# Side-chain replacements in a nanobody against a phage head-tail connector protein

An arginine on a loop stood out in the otherwise mostly helical site on the target, a phage gp6-like head-tail connector protein from Rhodobacterales. All structures and binding effects reported here were computed, not measured.

Target sequence: MTPYLVVPPATMPVDLAALKAHLRVDGYTDNAQIEALQAGAVAMLDGWGGALGRCILPQTWAIDVTGPGPHLLPFPDASDVAVTAEGGALSSVQRNGALGVSVEVQDASAGQDITITAQYALPDARRPAAEVLIKLIVGNWYENRESVVVGMSVNELPMAANALISALRWFRV

Starting nanobody sequence: EVQLVESGGGLVQAGGSLRLSCVASGITISGDILAWYRQPPGNERDWVATIDGDTILYADSVKGRFTVSRDNAKNTLYLQMNSLEPEDTATYYCWDNRSNIWGQGTLVTVSS

Backbone model:
Amino acid sequence: MTPYLVVPPATMPVDLAALKAHLRVDGYTDNAQIEALQAGAVAMLDGWGGALGRCILPQTWAIDVTGPGPHLLPFPDASDVAVTAEGGALSSVQRNGALGVSVEVQDASAGQDITITAQYALPDARRPAAEVLIKLIVGNWYENRESVVVGMSVNELPMAANALISALRWFRV
Amino acid sequence: EVQLVESGGGLVQAGGSLRLSCVASGITISGDILAWYRQPPGNERDWVATIDGDTILYADSVKGRFTVSRDNAKNTLYLQMNSLEPEDTATYYCWDNRSNIWGQGTLVTVSS
């Protein structure tokens, strides 16, 4: 059961002005390139398939599952959990455990198809670390922007970036 | 020539304090993301702390005991280390993100 994105993040984690200040870039000539580098960094880190195993900015994902559960959610930091089925909304209980966040839908029947939707975001306390991480990645790529490979082949991120990835990463077990 | 030079290392007893300095020359580090790392004898280099403007991040092993600061007028990054433990024994390095330059390190030895 692969999660799918319902509501994407409204913005990028770091303002273009803040990125340009970090890069010591004046003027507008590189704006599109700098924006693309952040988009690449976010794609590498955020959401399903990202290196962090979690979402950075508020965004909504759904999973389609069957029965009352318990159902393990795809990411930590879930809020606004909603469960829907044919016939409307169902009540649910969110539980945090050693294996992550799960949802039980006690009113669901054993064969009933349901959709579990939740908002995910880093806790506010962790957000600054994600912003520093993105600046480090974008800075590294910007300094090497004439490289042939723009898939951001991670020849090696700065050691500080790898440390922040490790500090932020969540492993689904 | 662009250099970062660490100083302030030495021998200290457990529970003691040291202040490390990292002086930059040939570049201005104001506004840069800067970091401290340490390499214990016989081990790999470990992250200690990172500073980006007003945001300061610490490894869990040093949080509450170590404080990072900078003096832009002196082009210098500091690491105040309090309540030192033998496990803090390492060569300490500073790093500047924009230039990707490391210092040569300063040895801190914490005795029991």
């Amino acid at each position: 059961m692969t999660p799918y994105l319902v509501v994407p993040p409204a913005t990028m984690p770091v303002d273009l002005a803040a990125l340009k200040a970090h890069l010591r870039v004046d003027g507008y000539t590189d704006n599109a390139q700098i924006e693309a580098l952040q988009a690449g960094a976010v794609a590498m880190l955020d959401g399903w398939g990202g290196a962090l195993g979690r979402c950075i900015l508020p965004q909504t994902w759904a999973i389609d599952v069957t029965g009352p559960g318990p159902h393990l959610l795809p990411f930590p930091d879930a809020s606004d959990v909603a469960v829907t089925a044919e016939g409307g909304a169902l009540s649910s209980v969110q539980r945090n455990g050693a294996l992550g966040v799960s949802v039980e839908v006690q009113d669901a029947s054993a064969g009933q198809d349901i959709t579990i939707t939740a908002q995910y975001a880093l806790p506010d306390a962790r957000r600054p670390a994600a912003e520093v991480l993105i600046k480090l990645i974008v800075g590294n790529w910007y300094e090497n922007r004439e490289s042939v490979v723009v898939g951001m082949s991670v020849n090696e991120l700065p050691m500080a970036a790898n440390a922040l990835i490790s500090a932020l990463r969540w492993f689904r077990v | 020539e662009v250099q970062l030079v660490e100083s302030g290392g030495g021998l200290v007893q457990a529970g003691g304090s040291l202040r490390l300095s990292c002086v930059a020359s040939g570049i201005t580090i104001s506004g840069d993301i800067l970091a401290w790392y340490r390499q214990p004898p016989g081990n790999e280099r470990d992250w200690v702390a990172t500073i980006d403007g007003d945001t300061i991040l610490y490894a869990d092993s040093v949080k509450g005991r170590f404080t990072v600061s900078r003096d832009n007028a002196k082009n210098t990054l500091y690491l105040q280390m309090n309540s030192l433990e033998p496990e803090d024994t390492a060569t300490y390095y500073c790093w500047d993100n924009r230039s990707n330059i490391w210092g040569q390190g300063t040895l801190v030895t914490v005795s029991s």

Numbering was sequential along each chain and followed no antibody scheme. The arginine, target Arg24, met the binder's CDR1 and CDR3. Target Val132, Lys135 and Leu136 formed a helical patch under the CDRs, while Met159, Ala160 and Leu164 faced the binder's framework. Each mutant was made from the current lead, initially the starting nanobody.

## L57V

Binder Leu57, in CDR2, lay against target Ala129, Val132 and Leu164. The L57V mutant was predicted to perform better than the starting design and became the current lead. Valine kept Ala129 and Leu164 but no longer reached Val132, and binder Trp47 picked up target Ala167. A shorter hydrophobic side chain may have let this edge settle closer to the helices.

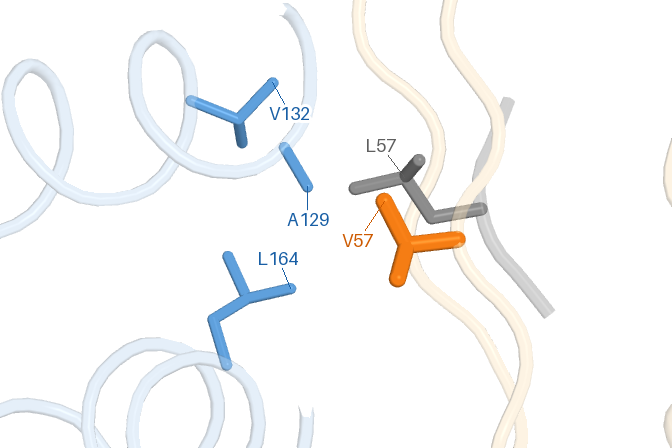
L57V beside target Ala129, Val132 and Leu164, with the old side chain gray, the new one orange and target residues blue. Only one of the repeated predictions is pictured each time, with dashes for its possible hydrogen bonds; the text counts only contacts that most of the models share.

## V57F

Binder Val57 touched target Ala129 and Leu164. Built from the current lead, V57F was predicted to be a much weaker binder, and valine stayed. No reliable bound arrangement emerged. With valine favored over leucine, and both over phenylalanine, limited room seemed the likeliest explanation.

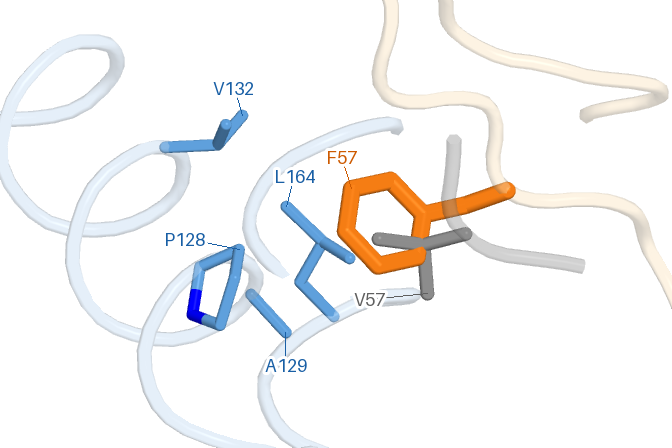
V57F with target Pro128, Ala129, Val132 and Leu164.

## W95Y

Binder Trp95, in CDR3, rested on target Pro158 and Ala160. Adding W95Y was expected to weaken binding greatly, so it was set aside. The mutant could not be placed with confidence. The smaller ring may have fitted poorly with the rest of CDR3 as it then stood.

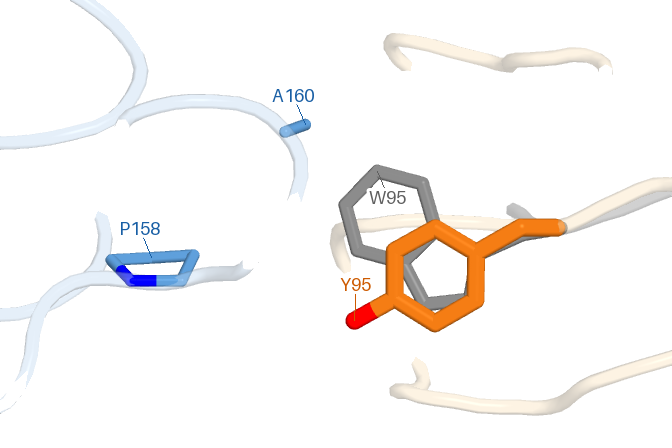
W95Y with target Pro158 and Ala160.

## T50N

Binder Thr50, in CDR2, only grazed target Val132 and Ala160. The T50N mutant performed on par with the current lead in the prediction and was not kept. Asparagine made fuller contact with Val132, and binder Tyr37 traded target Met159 for Ala160 and Ala163. Binder Ser30 lost its backbone hydrogen bond to target Arg24. The gains and losses apparently balanced.

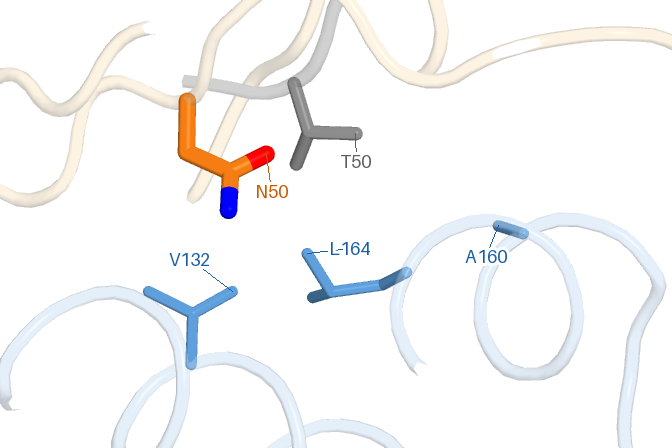
T50N with target Val132, Ala160 and Leu164.

## D32W

Binder Asp32, in CDR1, formed a salt bridge with target Arg24. D32W came out as a far weaker predicted binder and was dropped. Its position on the target was uncertain. Tryptophan removed the negative charge paired with the arginine and added considerable bulk, and either could have been responsible.

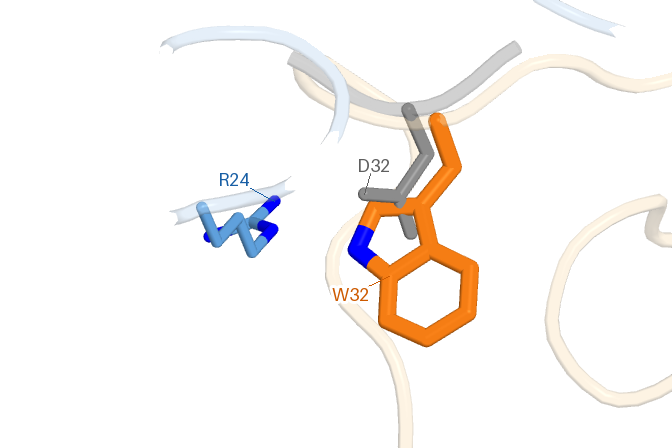
D32W with target Arg24.

## R98I

Binder Arg98, in CDR3, lay against target Arg24, bringing like charges close together. The R98I replacement was predicted to make binding much weaker and was not adopted. No dependable complex was obtained. Removing the repulsion was evidently insufficient, perhaps because isoleucine also gave up the flat guanidinium group that can stack on another arginine.

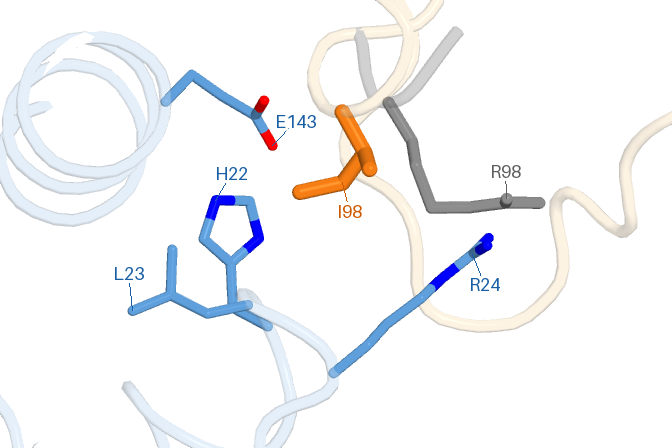
R98I with target His22, Leu23, Arg24 and Glu143.

## R98Y

The next replacement also started from binder Arg98 and its like-charge contact with target Arg24. Against the target, the R98Y mutant was predicted to perform better, and it became the current lead, carrying L57V with it. Tyrosine kept the contact with Arg24, whose backbone hydrogen bond shifted from binder Ser30 to Thr28. An aromatic ring probably preserved a flat partner for the arginine while replacing repulsion with a cation–π attraction.

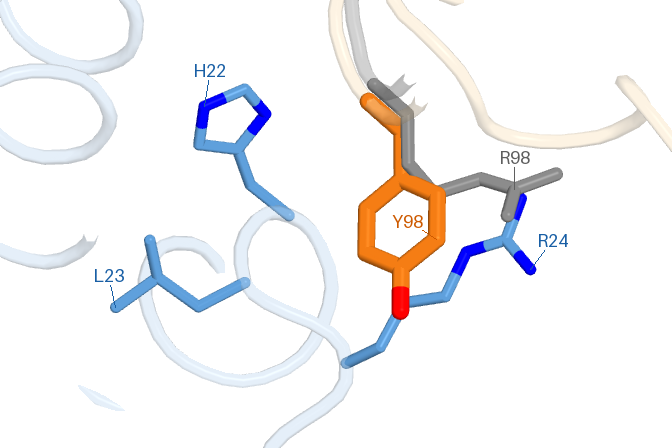
R98Y with target His22, Leu23 and Arg24.

## W95Y with Tyr98 present

In the current lead, binder Trp95 touched target Leu136 and Ala160. Rebuilt on this background, W95Y was predicted to be by far the weaker binder and was not retained. It again lacked a trustworthy placement, suggesting that Tyr98 did not help the loop accommodate the smaller ring.

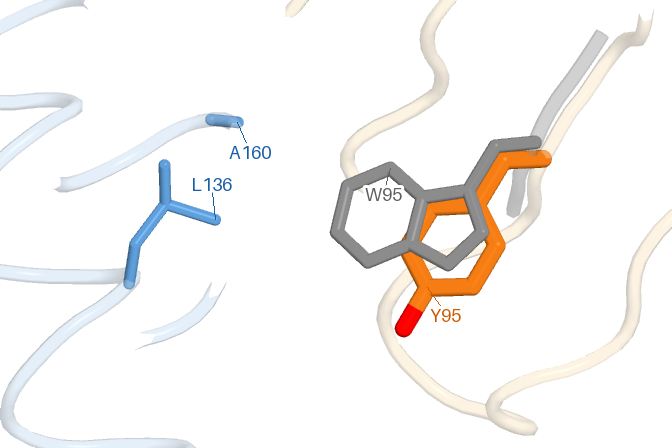
W95Y with target Leu136 and Ala160.

## Y98L

Binder Tyr98 rested against target Arg24. Adding Y98L was expected to loosen binding considerably, and tyrosine stayed. Leucine still touched Arg24 and also reached target Leu23, so more contact did not mean a better design. As with isoleucine, the likely shortcoming was the lack of a flat face for the arginine.

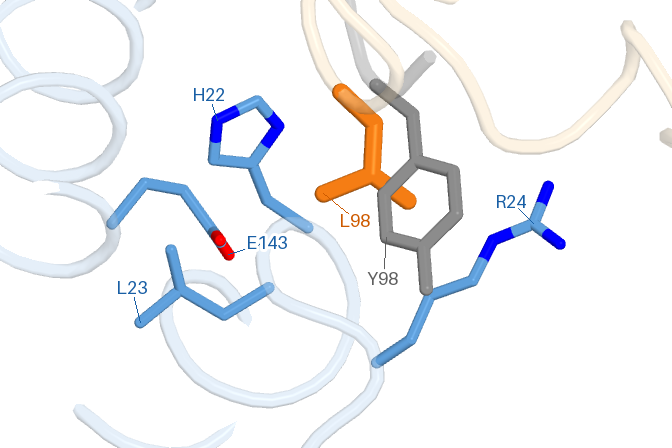
Y98L with target His22, Leu23, Arg24 and Glu143.

## T28E

Binder Thr28, in CDR1, made a backbone hydrogen bond to target Arg24. The T28E mutant roughly matched the current lead in predicted performance and was not carried forward. Glutamate kept the bond but formed no salt bridge, and binder Trp47 lost target Leu164. A contact made through the backbone presumably depended little on the side chain.

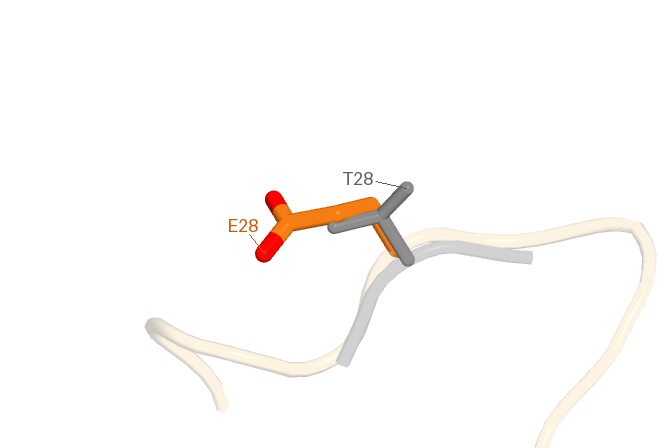
T28E, with no target residue close enough to be drawn.

## N97D

Binder Asn97, in CDR3, touched target Leu136. N97D was predicted to be neither a stronger nor a weaker binder, so the current lead stood. Aspartate, nearly identical in shape, kept Leu136 and added a hydrogen bond to target His22. The cost of stripping water from a charged group may have offset that bond.

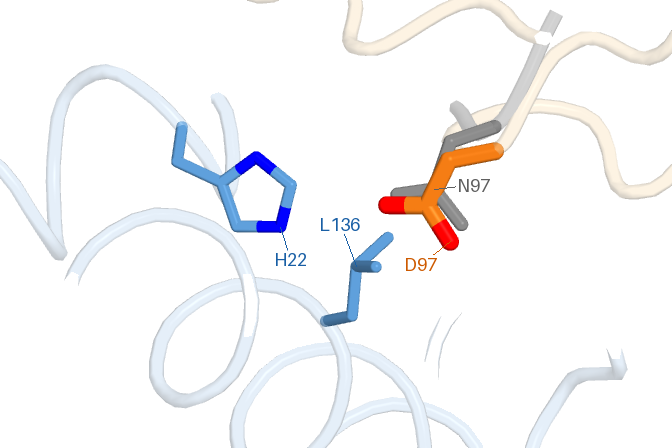
N97D with target His22 and Leu136.

## N97I

Binder Asn97, still beside target Leu136, was next changed to isoleucine. This replacement was expected to weaken binding sharply and was discarded. The mutant had no convincing bound position. Although a hydrophobic residue might seem to suit a leucine neighbor, branching next to the backbone may have crowded or constrained the loop.

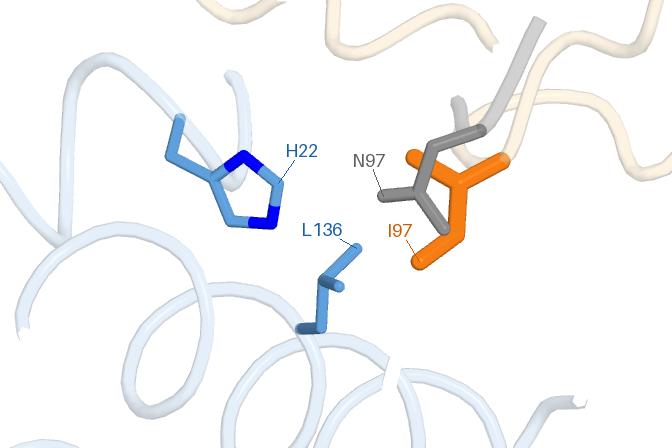
N97I with target His22 and Leu136.

## I33Q+D52Q

Binder Ile33, in CDR1, contacted target His22, Val132, Lys135 and Leu136. Binder Asp52, in CDR2, touched Val132 and formed a salt bridge with Lys135. The I33Q+D52Q mutant performed far worse than the current lead in the prediction, and neither replacement was kept. Its placement was unresolved. It had made a central hydrophobic residue polar and removed a charge pair, and these effects could not be separated.

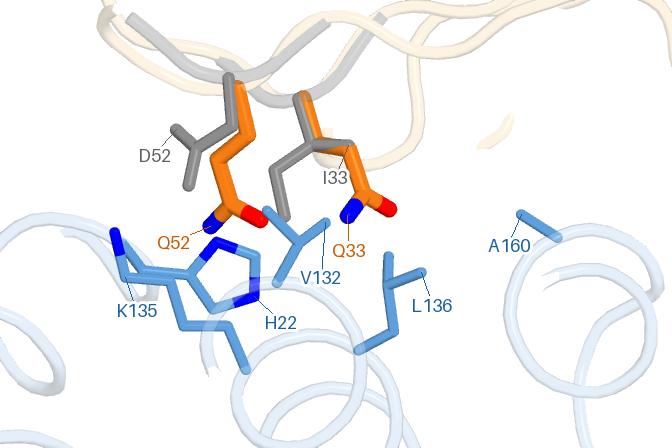
I33Q+D52Q laid onto the earlier design's pose, with target His22, Val132, Lys135, Leu136 and Ala160.

## D52Q+Y98D

Binder Asp52 paired with target Lys135 and touched Val132, while binder Tyr98 lay on target Arg24. D52Q+Y98D was a much weaker predicted binder and was dropped. No credible complex formed, even with a new negative charge available to the arginine. Loss of the lysine salt bridge, the aromatic ring or both could have accounted for this.

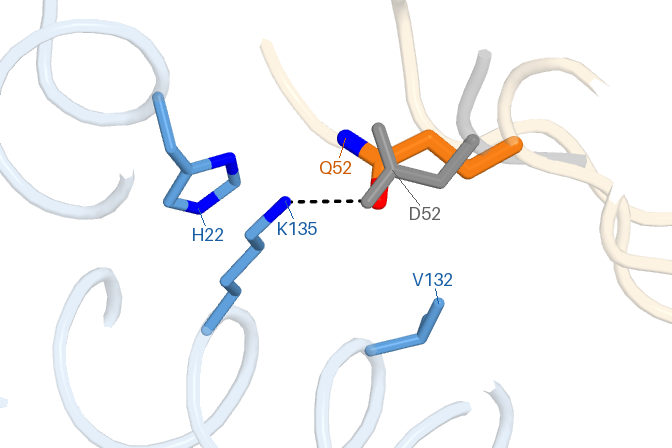
D52Q with target His22, Val132 and Lys135.

## T55Y

Binder Thr55, in CDR2, touched target Pro128 and Val132. Adding T55Y was predicted to make binding weaker, and threonine stayed. Tyrosine kept those neighbors and gained target Ala129, but binder Val57 lost Ala129 and binder Trp47 lost target Leu164. The ring may have propped this edge away from the target.

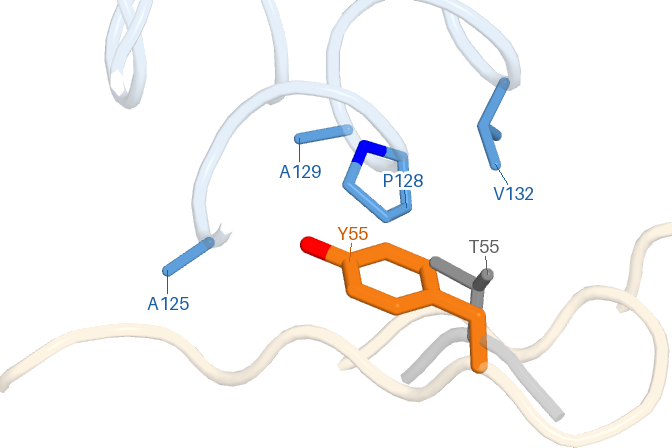
T55Y with target Ala125, Pro128, Ala129 and Val132.

## W95Y+N97G

Binder Trp95 contacted target Leu136 and Ala160, and binder Asn97 also touched Leu136. The W95Y+N97G mutant was predicted to perform far better than the current lead and took its place. Tyrosine kept both of tryptophan's partners, while glycine only brushed target His22 and Leu136. Binder Tyr37, Trp47 and Thr50 gained target Ala163, Ala167 and Val132, respectively, though some other contacts lapsed.

Since W95Y alone had fared badly on the same background, its effect depended on Gly97. The space or flexibility provided by glycine may have allowed a closer fit. N97G was never tried alone, so whether tyrosine added anything remained unknown.

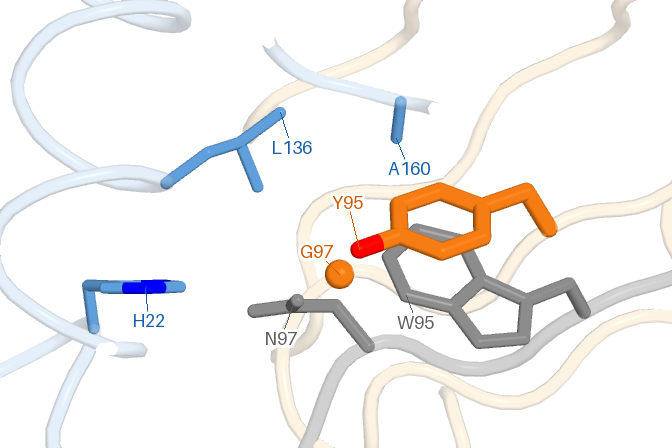
W95Y+N97G with target His22, Leu136 and Ala160.

## Y95H+Y98V

Binder Tyr95 rested on target Leu136 and Ala160, and binder Tyr98 on target Arg24. Built from the current lead, Y95H+Y98V was predicted to bind far more weakly, and both tyrosines stayed. No reliable placement was found. Valine fitted the pattern of poor aliphatic residues at position 98, so histidine's own effect could not be judged.

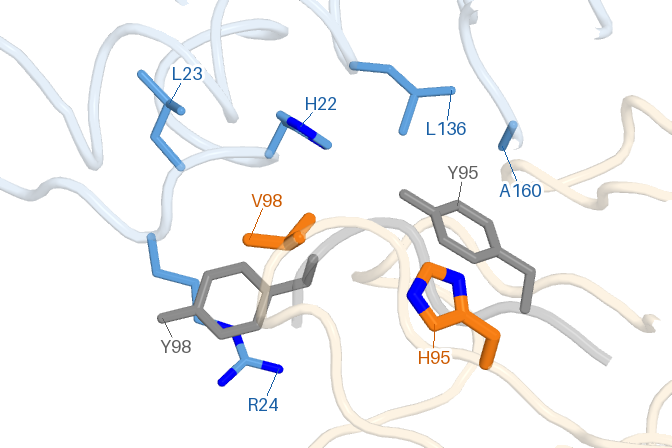
Y95H+Y98V with target His22, Leu23, Arg24, Leu136 and Ala160.

## What the target wanted from a binder

The best design carried L57V+W95Y+N97G+R98Y. It was predicted to bind far better than the starting nanobody, with a confidently modelled interface.

Final nanobody sequence: EVQLVESGGGLVQAGGSLRLSCVASGITISGDILAWYRQPPGNERDWVATIDGDTIVYADSVKGRFTVSRDNAKNTLYLQMNSLEPEDTATYYCYDGYSNIWGQGTLVTVSS

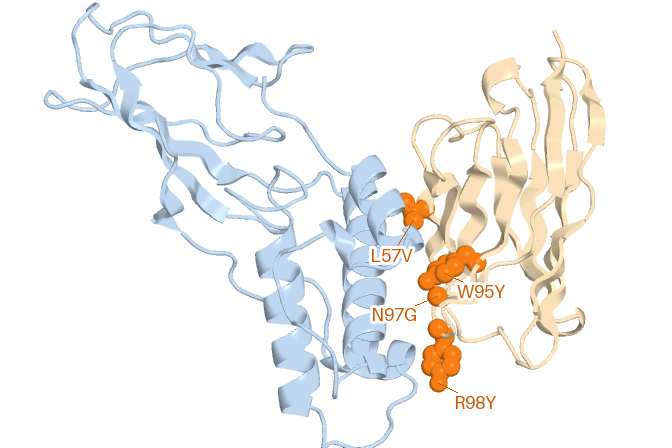
The whole final complex, with the target pale blue, the binder pale orange and side chains that differ from the start as orange spheres.

Around target Arg24, the predictions favored an acidic residue at binder position 32 and an aromatic ring at 98. Against target Leu136 and Ala160, they favored binder Tyr95 together with Gly97. Near target Pro128 and Ala129, compact side chains suited binder positions 55 and 57, while 28 and 50 tolerated the polar replacements tried.

Binder Ile33 supplied hydrophobic contact to target Val132, and binder Asp52 paired with target Lys135, although neither was changed alone. The untested framework residues Tyr37, Arg45, Trp47 and Trp102 covered the target helix from Met159 to Ala167, and binder Asp60 formed a salt bridge with target Arg126.

The predictions argued against aliphatic side chains at binder position 98, large rings at 32, 55 or 57, isoleucine at 97, and Tyr95 while Asn97 remained.